# Sixteen Residues of Contact: Reading a Nanobody Against a Cyanobacterial Ferredoxin

The target is a 2Fe-2S ferredoxin from Cyanobacteriota.

Target sequence: MPEIEGDRTNSDPQPPCILVCQYQSCLRNGAAEVLEAFEAAAVPGITVQASGCQGQCSIGPTVRITPEEIWYCRVKPTDVQLIVEQHLQGGKPVDALLNPRIHVRFYY

Starting binder, a nanobody (VHH) numbered sequentially along its chain: EVQLVESGGGLVQPGGSLRLSCAASGRTSSINAMAWFRQAPGQEREFVAGIILKGGTTLYADSVRGRFTNSRDNSKNTLYLQMNSLRAEDTAVYYCAAAQYGIISLLRSSRYMHYWGQGTLVTVSS

Structure prediction before any mutation:
């Protein structure tokens, strides 16, 4: 049987991840500082990674929470603490930062 | 490190009630969510109930809605599961679990829990 290349899931599932887009237009709008702020927050159990273009750079900086698939747009470094406290620790996505092209809300 | 210890399991007749407790100790400031899972013989572990510690938002599996209630004391270190109107299909080992993050959509999946108790057996039988 051929060895499965890239089988790095010997035992553990992938942790949740904060993906911060570092493509040129996100970088021009401060995405490096956003990434740095998430790294400094050191949220236990959640990894922080740089990403390439995720298709949303026109309203960047884009931050994507996986596997939940919450997408934030126009994120500033000053928004990071709110995301961490309210969403990643408190379970409530930050509505004002949600990417409206991805997250459509219905009011009843 | 966080340790979780369940208690309160036992034998009960159909229609009866039990209250399970899960005491958390150790570095409890590192957890933001807790949940109950259960596993019957030959089945996969399934979600029962969960709670985000900040703010107290709760979730329930459809099979227990209206019969089971999650709650916790003011210390926030003990999670309770009040189980009413018990049925034979509720027979299982009940596990307490905790997660370091408070992402509510992930509480339904055992793969995203970071800490587990050893379980307490609940048997519902005449």
């Amino acid at each position: 049987m051929p060895e499965i290349e890239g089988d790095r899931t010997n035992s553990d599932p992938q942790p949740p991840c904060i993906l911060v887009c570092q493509y040129q237009s996100c970088l021009r709008n401060g995405a490096a500082e956003v990434l740095e702020a998430f790294e400094a927050a050191a949220v236990p159990g959640i990894t922080v990674q740089a990403s390439g273009c995720q298709g949303q750079c026109s309203i960047g900086p884009t931050v994507r929470i996986t596997p939940e698939e919450i997408w934030y747009c126009r994120v500033k470094p000053t928004d990071v603490q709110l995301i961490v406290e309210q969403h990643l620790q408190g379970g409530k996505p930050v509505d004002a930062l949600l990417n409206p092209r991805i997250h459509v809300r219905f009011y009843y | 490190e966080v340790q979780l210890v369940e208690s309160g399991g036992g034998l009960v007749q159909p229609g009866g009630s039990l209250r399970l407790s899960c005491a958390a100790s150790g570095r409890t400031s590192s957890i933001n969510a807790m949940a109950w899972f259960r596993q019957a013989p030959g089945q996969e572990r399934e979600f029962v109930a969960g709670i985000i510690l900040k703010g107290g938002t709760t979730l329930y599996a459809d099979s227990v809605r209206g019969r089971f209630t999650n709650s916790r004391d003011n210390s926030k270190n003990t999670l309770y599961l009040q189980m009413n109107s018990l049925r034979a299909e509720d027979t299982a080992v009940y596990y307490c679990a905790a997660a370091q993050y408070g992402i509510i959509s992930l509480l339904r999946s055992s793969r995203y829990m970071h800490y587990w108790g050893q379980g307490t057996l609940v048997t519902v039988s005449s």

Every structure and every binding outcome below is computed by a model; none has been measured.

## I103F/H114D

The first mutant changes two residues in the binder's CDR3. I103 sits against the target's E68 and L88, while H114 makes only slight contact with the target's G45. I103F puts a large aromatic ring in place of a branched aliphatic chain, and H114D introduces a negative charge. Estimate whether I103F/H114D improves, impairs, or maintains binding.

It likely impairs binding, and by a large margin in the prediction. The model no longer settles on a trustworthy placement for the binder, so there are no new contacts to read. The bulk of F103 may be too much for the space beside L88, but D114 arrived at the same time and the blame can't be divided.

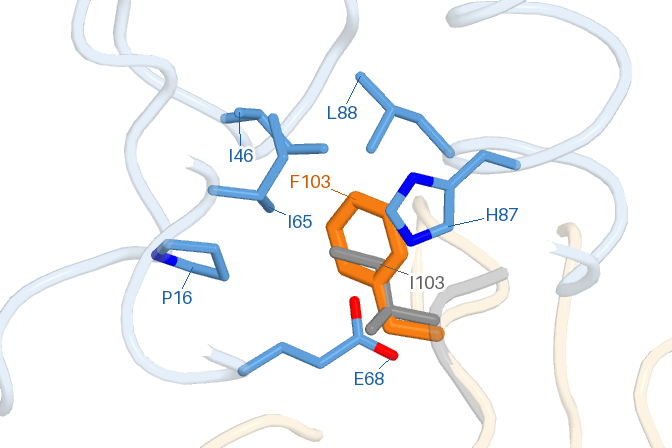
Close-up of I103F laid onto the earlier design's pose, with the old side chain in gray, the new one in orange and target residues P16, I46, I65, E68, H87 and L88 in blue. These views use one predicted model apiece and draw its polar contacts as dashes; the description keeps to bonds found in a majority of the models.

## L106N

The baseline is still the starting design. Its L106, in CDR3, rests against two target prolines, P16 and P67. L106N keeps a similar size but swaps a greasy side chain for a polar amide. Does the L106N mutant represent an improvement in binding to the target?

No, a regression, and a large one by prediction. The binder loses its dependable pose altogether. Because this mutation is alone, the effect belongs to it: the likely reason is that a polar side chain is a poor replacement for a hydrophobic one between prolines.

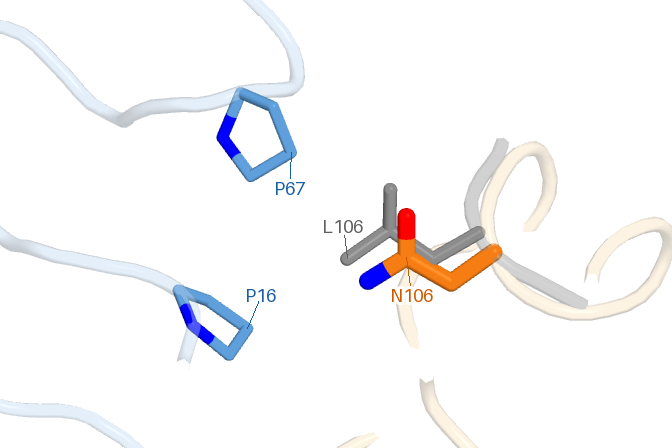
Close-up of L106N laid onto the earlier design's pose, with target residues P16 and P67.

## N32S

Now move to CDR1, where the baseline's N32 lies against the target's Q89, a helix residue. N32S trades the amide for a smaller hydroxyl side chain. Is the N32S mutant predicted to bind the target more strongly?

No, it appears comparable. S32 still touches Q89 in the model, and the baseline stays as it was. Both residues are small and polar, which probably explains why so little changes.

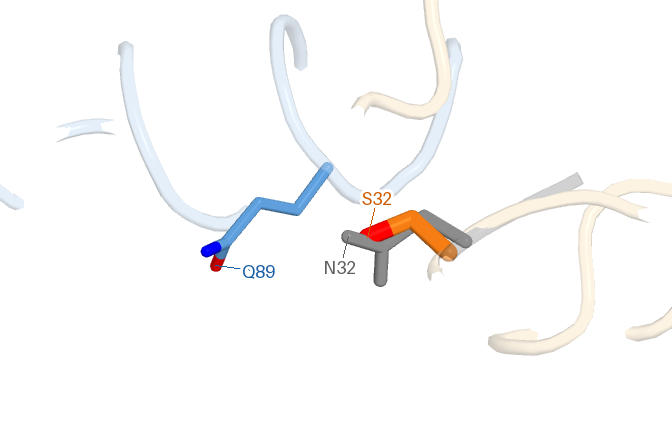
Close-up of N32S, with target residue Q89.

## K54G/Y101L/Y112H

This mutant changes three contact residues at once. In the baseline, CDR2's K54 lies on the target's G90. In CDR3, Y101 touches P16, G45 and I46, and Y112 touches P67. The mutations remove a long charged side chain, replace one aromatic ring with an aliphatic chain, and replace another with a smaller, more polar ring. Could you give your best estimate of whether K54G/Y101L/Y112H strengthens, weakens or preserves binding to the target?

Weakens, by this estimate, and severely. No reliable interface survives in the model. All three mutations take away side-chain bulk from residues in contact, which may be the common problem, but nothing here shows which loss matters most.

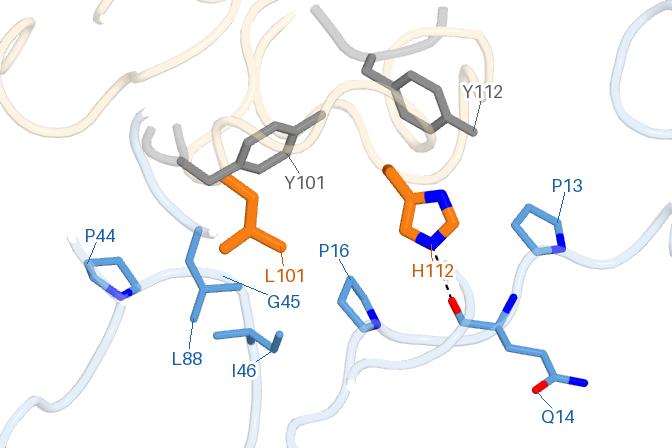
Close-up of Y101L and Y112H, with target residues P13, Q14, P16, P44, G45, I46 and L88.

## N32Y/R111M

N32, which touches Q89, returns here with a much larger replacement. It is joined by CDR3's R111, which lies against the target's P13 in the baseline. R111M removes a positive charge but keeps a long, flexible chain. Does the N32Y/R111M mutant show enhanced affinity over the baseline?

No, the predicted affinity is greatly diminished, and the model gives no pose worth interpreting. N32S shows that position 32 can change without harm, but it says little about a bulky tyrosine there. Either Y32 or the lost charge at 111 could be responsible.

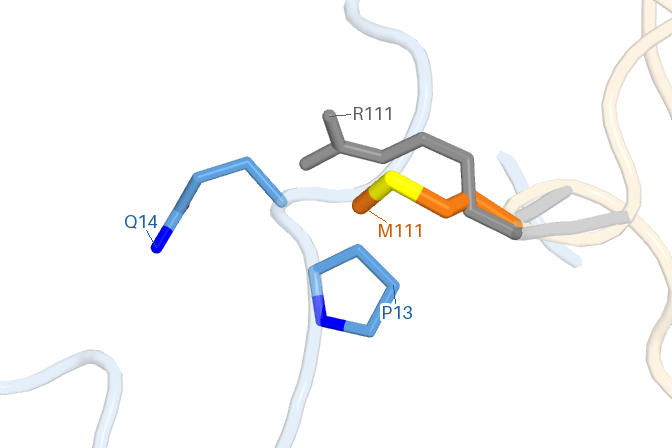
Close-up of R111M laid onto the earlier design's pose, with target residues P13 and Q14.

## I104R

I104, in CDR3, makes only a light contact with the target's G91 in the baseline. I104R replaces a hydrophobic side chain with a longer, positively charged one. Estimate whether I104R improves, impairs, or maintains binding.

It likely maintains binding. R104 makes a fuller contact with G91 in the model, yet the predicted outcome hardly moves, so the baseline is unchanged. Glycine has no side chain, and so offers no charge for the arginine to pair with, which may be why the extra contact buys nothing.

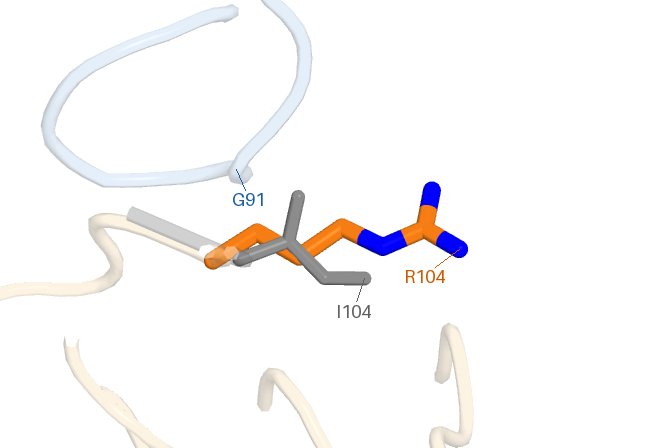
Close-up of I104R, with target residue G91.

## G102F

G102, also in CDR3, works through its backbone, which hydrogen-bonds to the backbones of the target's L88 and G91. G102F adds a large aromatic side chain where there was none. Does the G102F mutant represent an improvement in binding to the target?

No, a regression, again predicted to be large. The model can't hold the binder in a convincing position. This is a lone mutation, so the result is its own: the backbone is probably so close to the target here that a big side chain has no room.

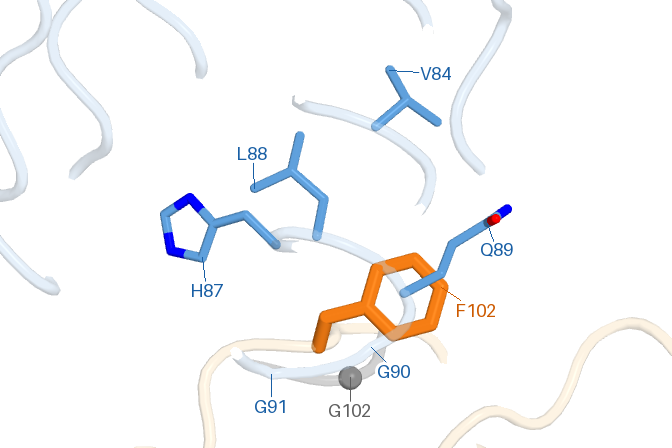
Close-up of G102F laid onto the earlier design's pose, with target residues V84, H87, L88, Q89, G90 and G91.

## L106I/H114F

L106, the residue between P16 and P67, now becomes its own isomer: equally hydrophobic, but branched differently. H114, with its slight contact to G45, becomes a larger and fully hydrophobic ring. Is the L106I/H114F mutant predicted to bind the target more strongly?

No, it appears to bind far more weakly, with no dependable pose. L106I keeps the greasy character that L106N lost, so polarity can't be the explanation at 106 this time. Side-chain shape may matter there, or F114 may be the trouble; the pair leaves that open.

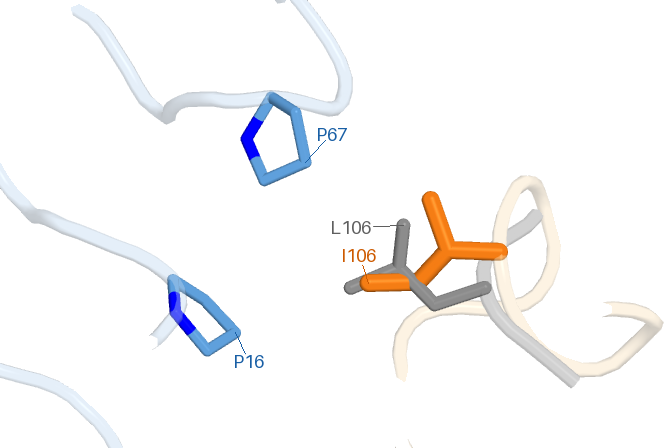
Close-up of L106I laid onto the earlier design's pose, with target residues P16 and P67.

## K54P/L106R/Y112R

Three baseline contacts change together: K54 on G90, L106 on P16 and P67, and Y112 on P67. The mutations put a rigid proline in CDR2 and two positive charges in CDR3. Could you give your best estimate of whether K54P/L106R/Y112R strengthens, weakens or preserves binding to the target?

Weakens, by this estimate, and by a wide margin, as the modelled interface falls apart. L106R is a reasonable suspect, since L106N alone was enough to do this and arginine is also polar. The shares of P54 and R112 remain unknown.

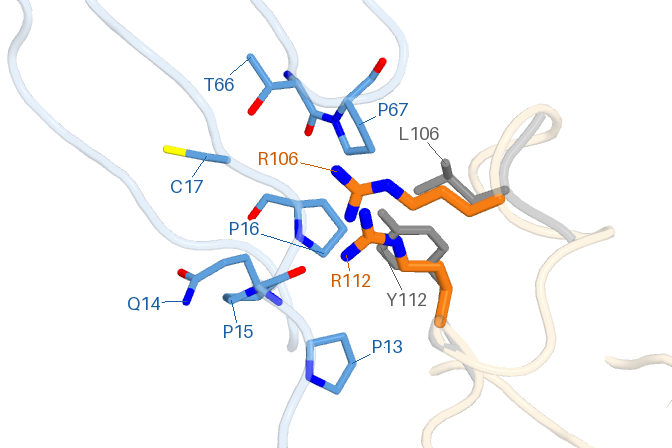
Close-up of L106R and Y112R laid onto the earlier design's pose, with target residues P13, Q14, P15, P16, C17, T66 and P67.

## I52L/R111S

I52, in CDR2, touches the target's G90, and R111 touches P13. I52L is a subtle change between hydrophobic isomers, while R111S cuts a long charged chain down to a short polar one. Does the I52L/R111S mutant show enhanced affinity over the baseline?

No, the predicted affinity is much diminished, and the binder has no clear placement. R111S is the more drastic change and removes most of the side chain that reaches P13, but I52L hasn't been tested by itself, so it can't be cleared.

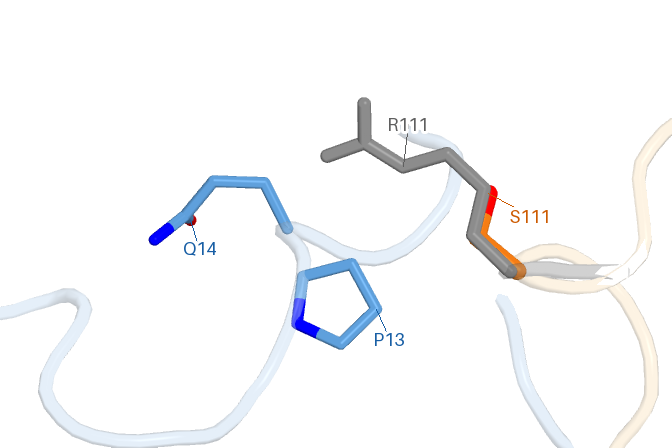
Close-up of R111S laid onto the earlier design's pose, with target residues P13 and Q14.

## Y101R/G102Y/R111E

All three mutations fall in CDR3. Y101 touches P16, G45 and I46; G102 makes its backbone hydrogen bonds to L88 and G91; R111 touches P13. The mutant replaces a ring with a charge, adds a ring at the glycine, and reverses the charge at 111. Estimate whether Y101R/G102Y/R111E improves, impairs, or maintains binding.

It likely impairs binding, with another large predicted loss and no credible pose. G102F alone had the same effect, so the similarly bulky Y102 is a plausible contributor. R101 and E111 may add to the damage, but this mutant can't show it.

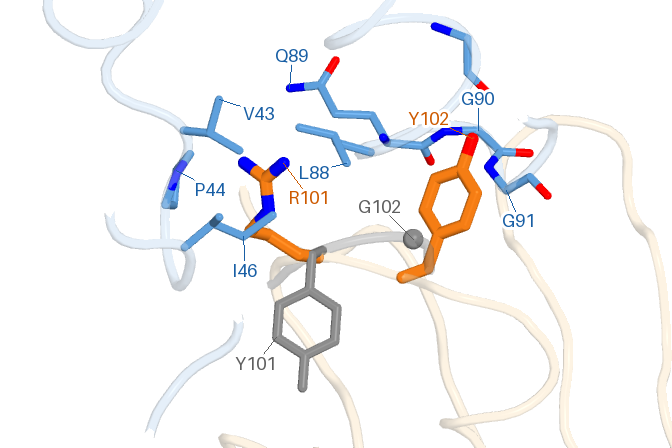
Close-up of G102Y and Y101R laid onto the earlier design's pose, with target residues V43, P44, I46, Q86, L88, Q89, G90 and G91.

## I103V

I103 comes back, this time alone. It touches E68 and L88, and I103V shortens it by a single carbon while keeping it hydrophobic and branched. Does the I103V mutant represent an improvement in binding to the target?

No, a regression, and a surprisingly large one in the prediction, with no stable interface to examine. The likely reading is that the smaller valine fills the site less well, though the size of the drop is more than the contacts themselves explain.

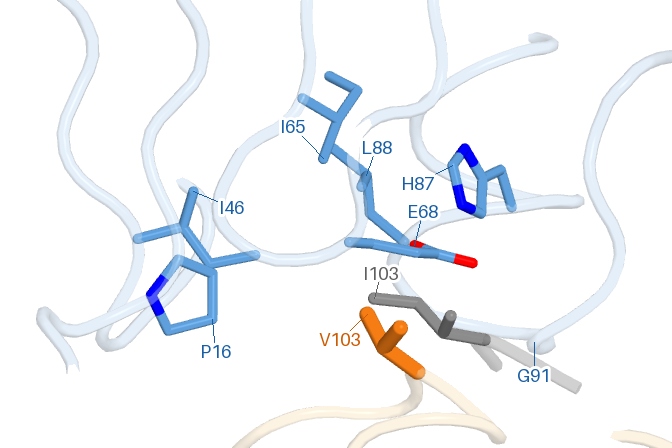
Close-up of I103V, with target residues P16, I46, I65, E68, H87, L88 and G91.

## Y101W

Y101 touches P16, G45 and I46 in the baseline. Y101W keeps an aromatic side chain but makes it larger. Is the Y101W mutant predicted to bind the target more strongly?

Yes, it appears to bind more strongly, a plain gain, and W101 is carried forward into a new baseline. W101 keeps P16 and I46 but not G45. Nearby, Y112 gains contact with the target's Q14 and P15, while R111 gives up P13 for a backbone-to-backbone hydrogen bond with Q14. The larger aromatic surface probably suits the hydrophobic P16 and I46.

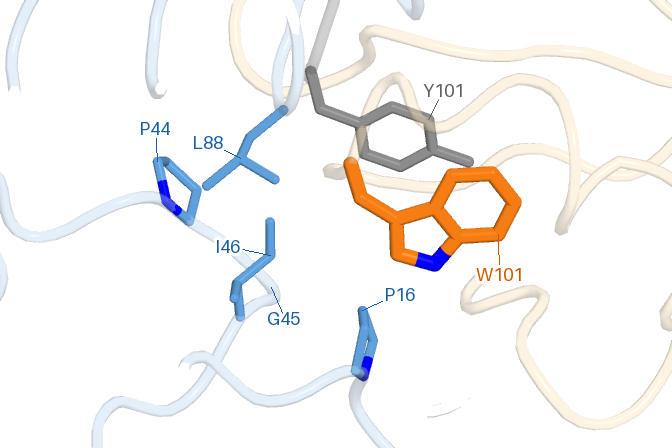
Close-up of Y101W, with target residues P16, P44, G45, I46 and L88.

## I52S/T57D/G102Y

Against the W101 baseline, this mutant changes two CDR2 residues and one in CDR3. I52 touches G90, T57 has no steady contact with the target, and G102 bonds through its backbone to L88 and G91. Could you give your best estimate of whether I52S/T57D/G102Y strengthens, weakens or preserves binding to the target?

Weakens, by this estimate, and heavily: confidence in the pose disappears. A bulky ring at 102 is again a fair suspect, given G102F. I52S also gives up hydrophobic surface, and its part, like that of D57, stays unresolved.

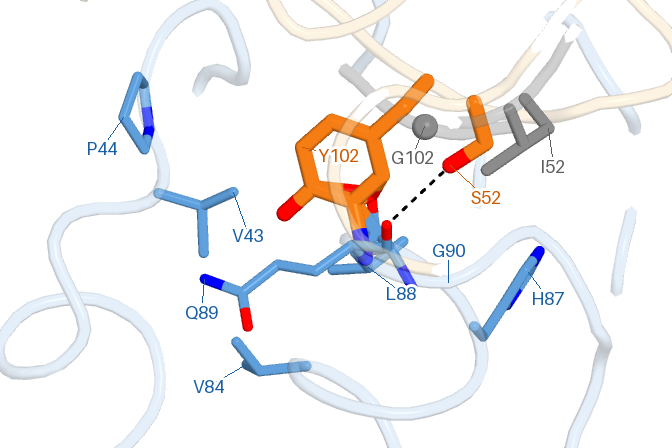
Close-up of G102Y and I52S, with target residues V43, P44, V84, H87, L88, Q89 and G90.

## N32H/I104V

In the W101 baseline, N32 has only a faint contact with Q89, and I104 lies against G91. N32H brings a larger, still polar ring, and I104V trims a hydrophobic chain slightly. Does the N32H/I104V mutant show enhanced affinity over the baseline?

Yes, enhanced, by a plain margin in the prediction, so H32 and V104 join W101 in the baseline. H32 makes a fuller contact with Q89, V104 keeps G91, and R111 loses its hydrogen bond with Q14. The larger histidine may simply cover more of Q89, but the two mutations share the credit.

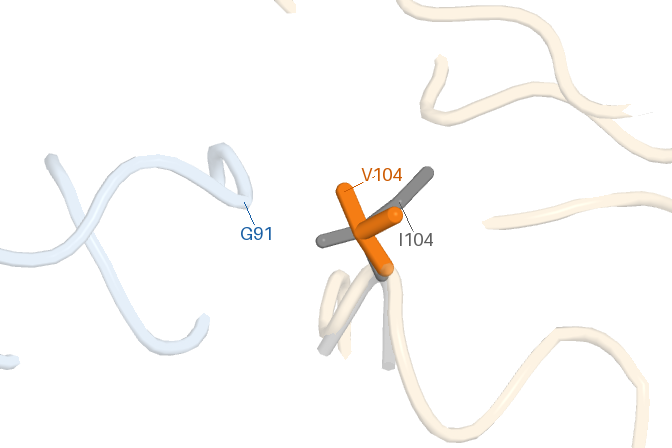
Close-up of I104V, with target residue G91.

## A99L/G102A/I103L

Three CDR3 residues change on the updated baseline. A99 has no steady target contact, G102 holds its backbone hydrogen bonds to L88 and G91, and I103 touches P16, E68 and L88. G102A adds just a methyl group, and I103L swaps one isomer for another. Estimate whether A99L/G102A/I103L improves, impairs, or maintains binding.

It likely improves binding, another plain predicted gain, and all three mutations are kept. A102 retains the backbone bond to L88, loses the one to G91, and now touches Q89 and G90. L103 keeps all of its contacts, and L99 still has none. W101 regains G45, with its side chain hydrogen-bonding to that residue's backbone, as Q100 loses a bond of the same kind. Y112 shifts from P67 to P16, and H114 lets go of G45. The small size of A102 probably lets it fit where larger residues did not, but no single mutation can claim the gain.

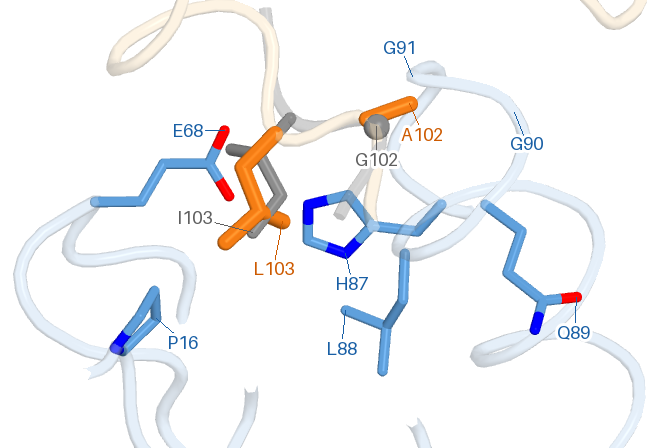
Close-up of I103L and G102A, with target residues P16, E68, H87, L88, Q89, G90 and G91.

## The final design

The best design overall is this A99L/G102A/I103L mutant, which also carries Y101W, N32H and I104V. It is predicted to bind far better than the starting design, with a confidently modelled interface.

Final binder sequence: EVQLVESGGGLVQPGGSLRLSCAASGRTSSIHAMAWFRQAPGQEREFVAGIILKGGTTLYADSVRGRFTNSRDNSKNTLYLQMNSLRAEDTAVYYCAALQWALVSLLRSSRYMHYWGQGTLVTVSS

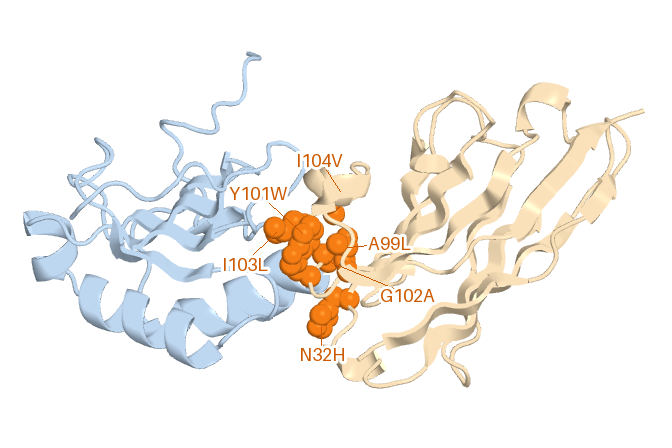
The whole final complex, with the target in pale blue, the binder in pale orange and the side chains that differ from the start as orange spheres.

## What this target wants from a binder

The predictions favor a CDR3 that carries most of the interface, with lighter support from CDR1 and CDR2. At 101 they favor a large aromatic side chain: tryptophan improves on tyrosine against P16 and I46, while leucine and arginine appear only in mutants that fail. At 106 they favor leucine between P16 and P67. Asparagine is clearly unwelcome there, and isoleucine and arginine did poorly in company.

At 102 the predictions favor almost no side chain, so that the backbone can bond to L88. Glycine and alanine are compatible with that, and large aromatics are best avoided. At 103, a hydrophobic residue of isoleucine or leucine size is favored beside L88; valine costs a great deal, and phenylalanine fared badly alongside H114D.

Position 32 favors a polar side chain facing Q89, with histidine promising but not isolated. Position 104 is tolerant, since it meets only G91. The remaining advice is more tentative. Every mutant that altered I52, K54, R111 or Y112 lost its pose, but always with other changes present, so the cautious course is to keep those residues and test them one at a time.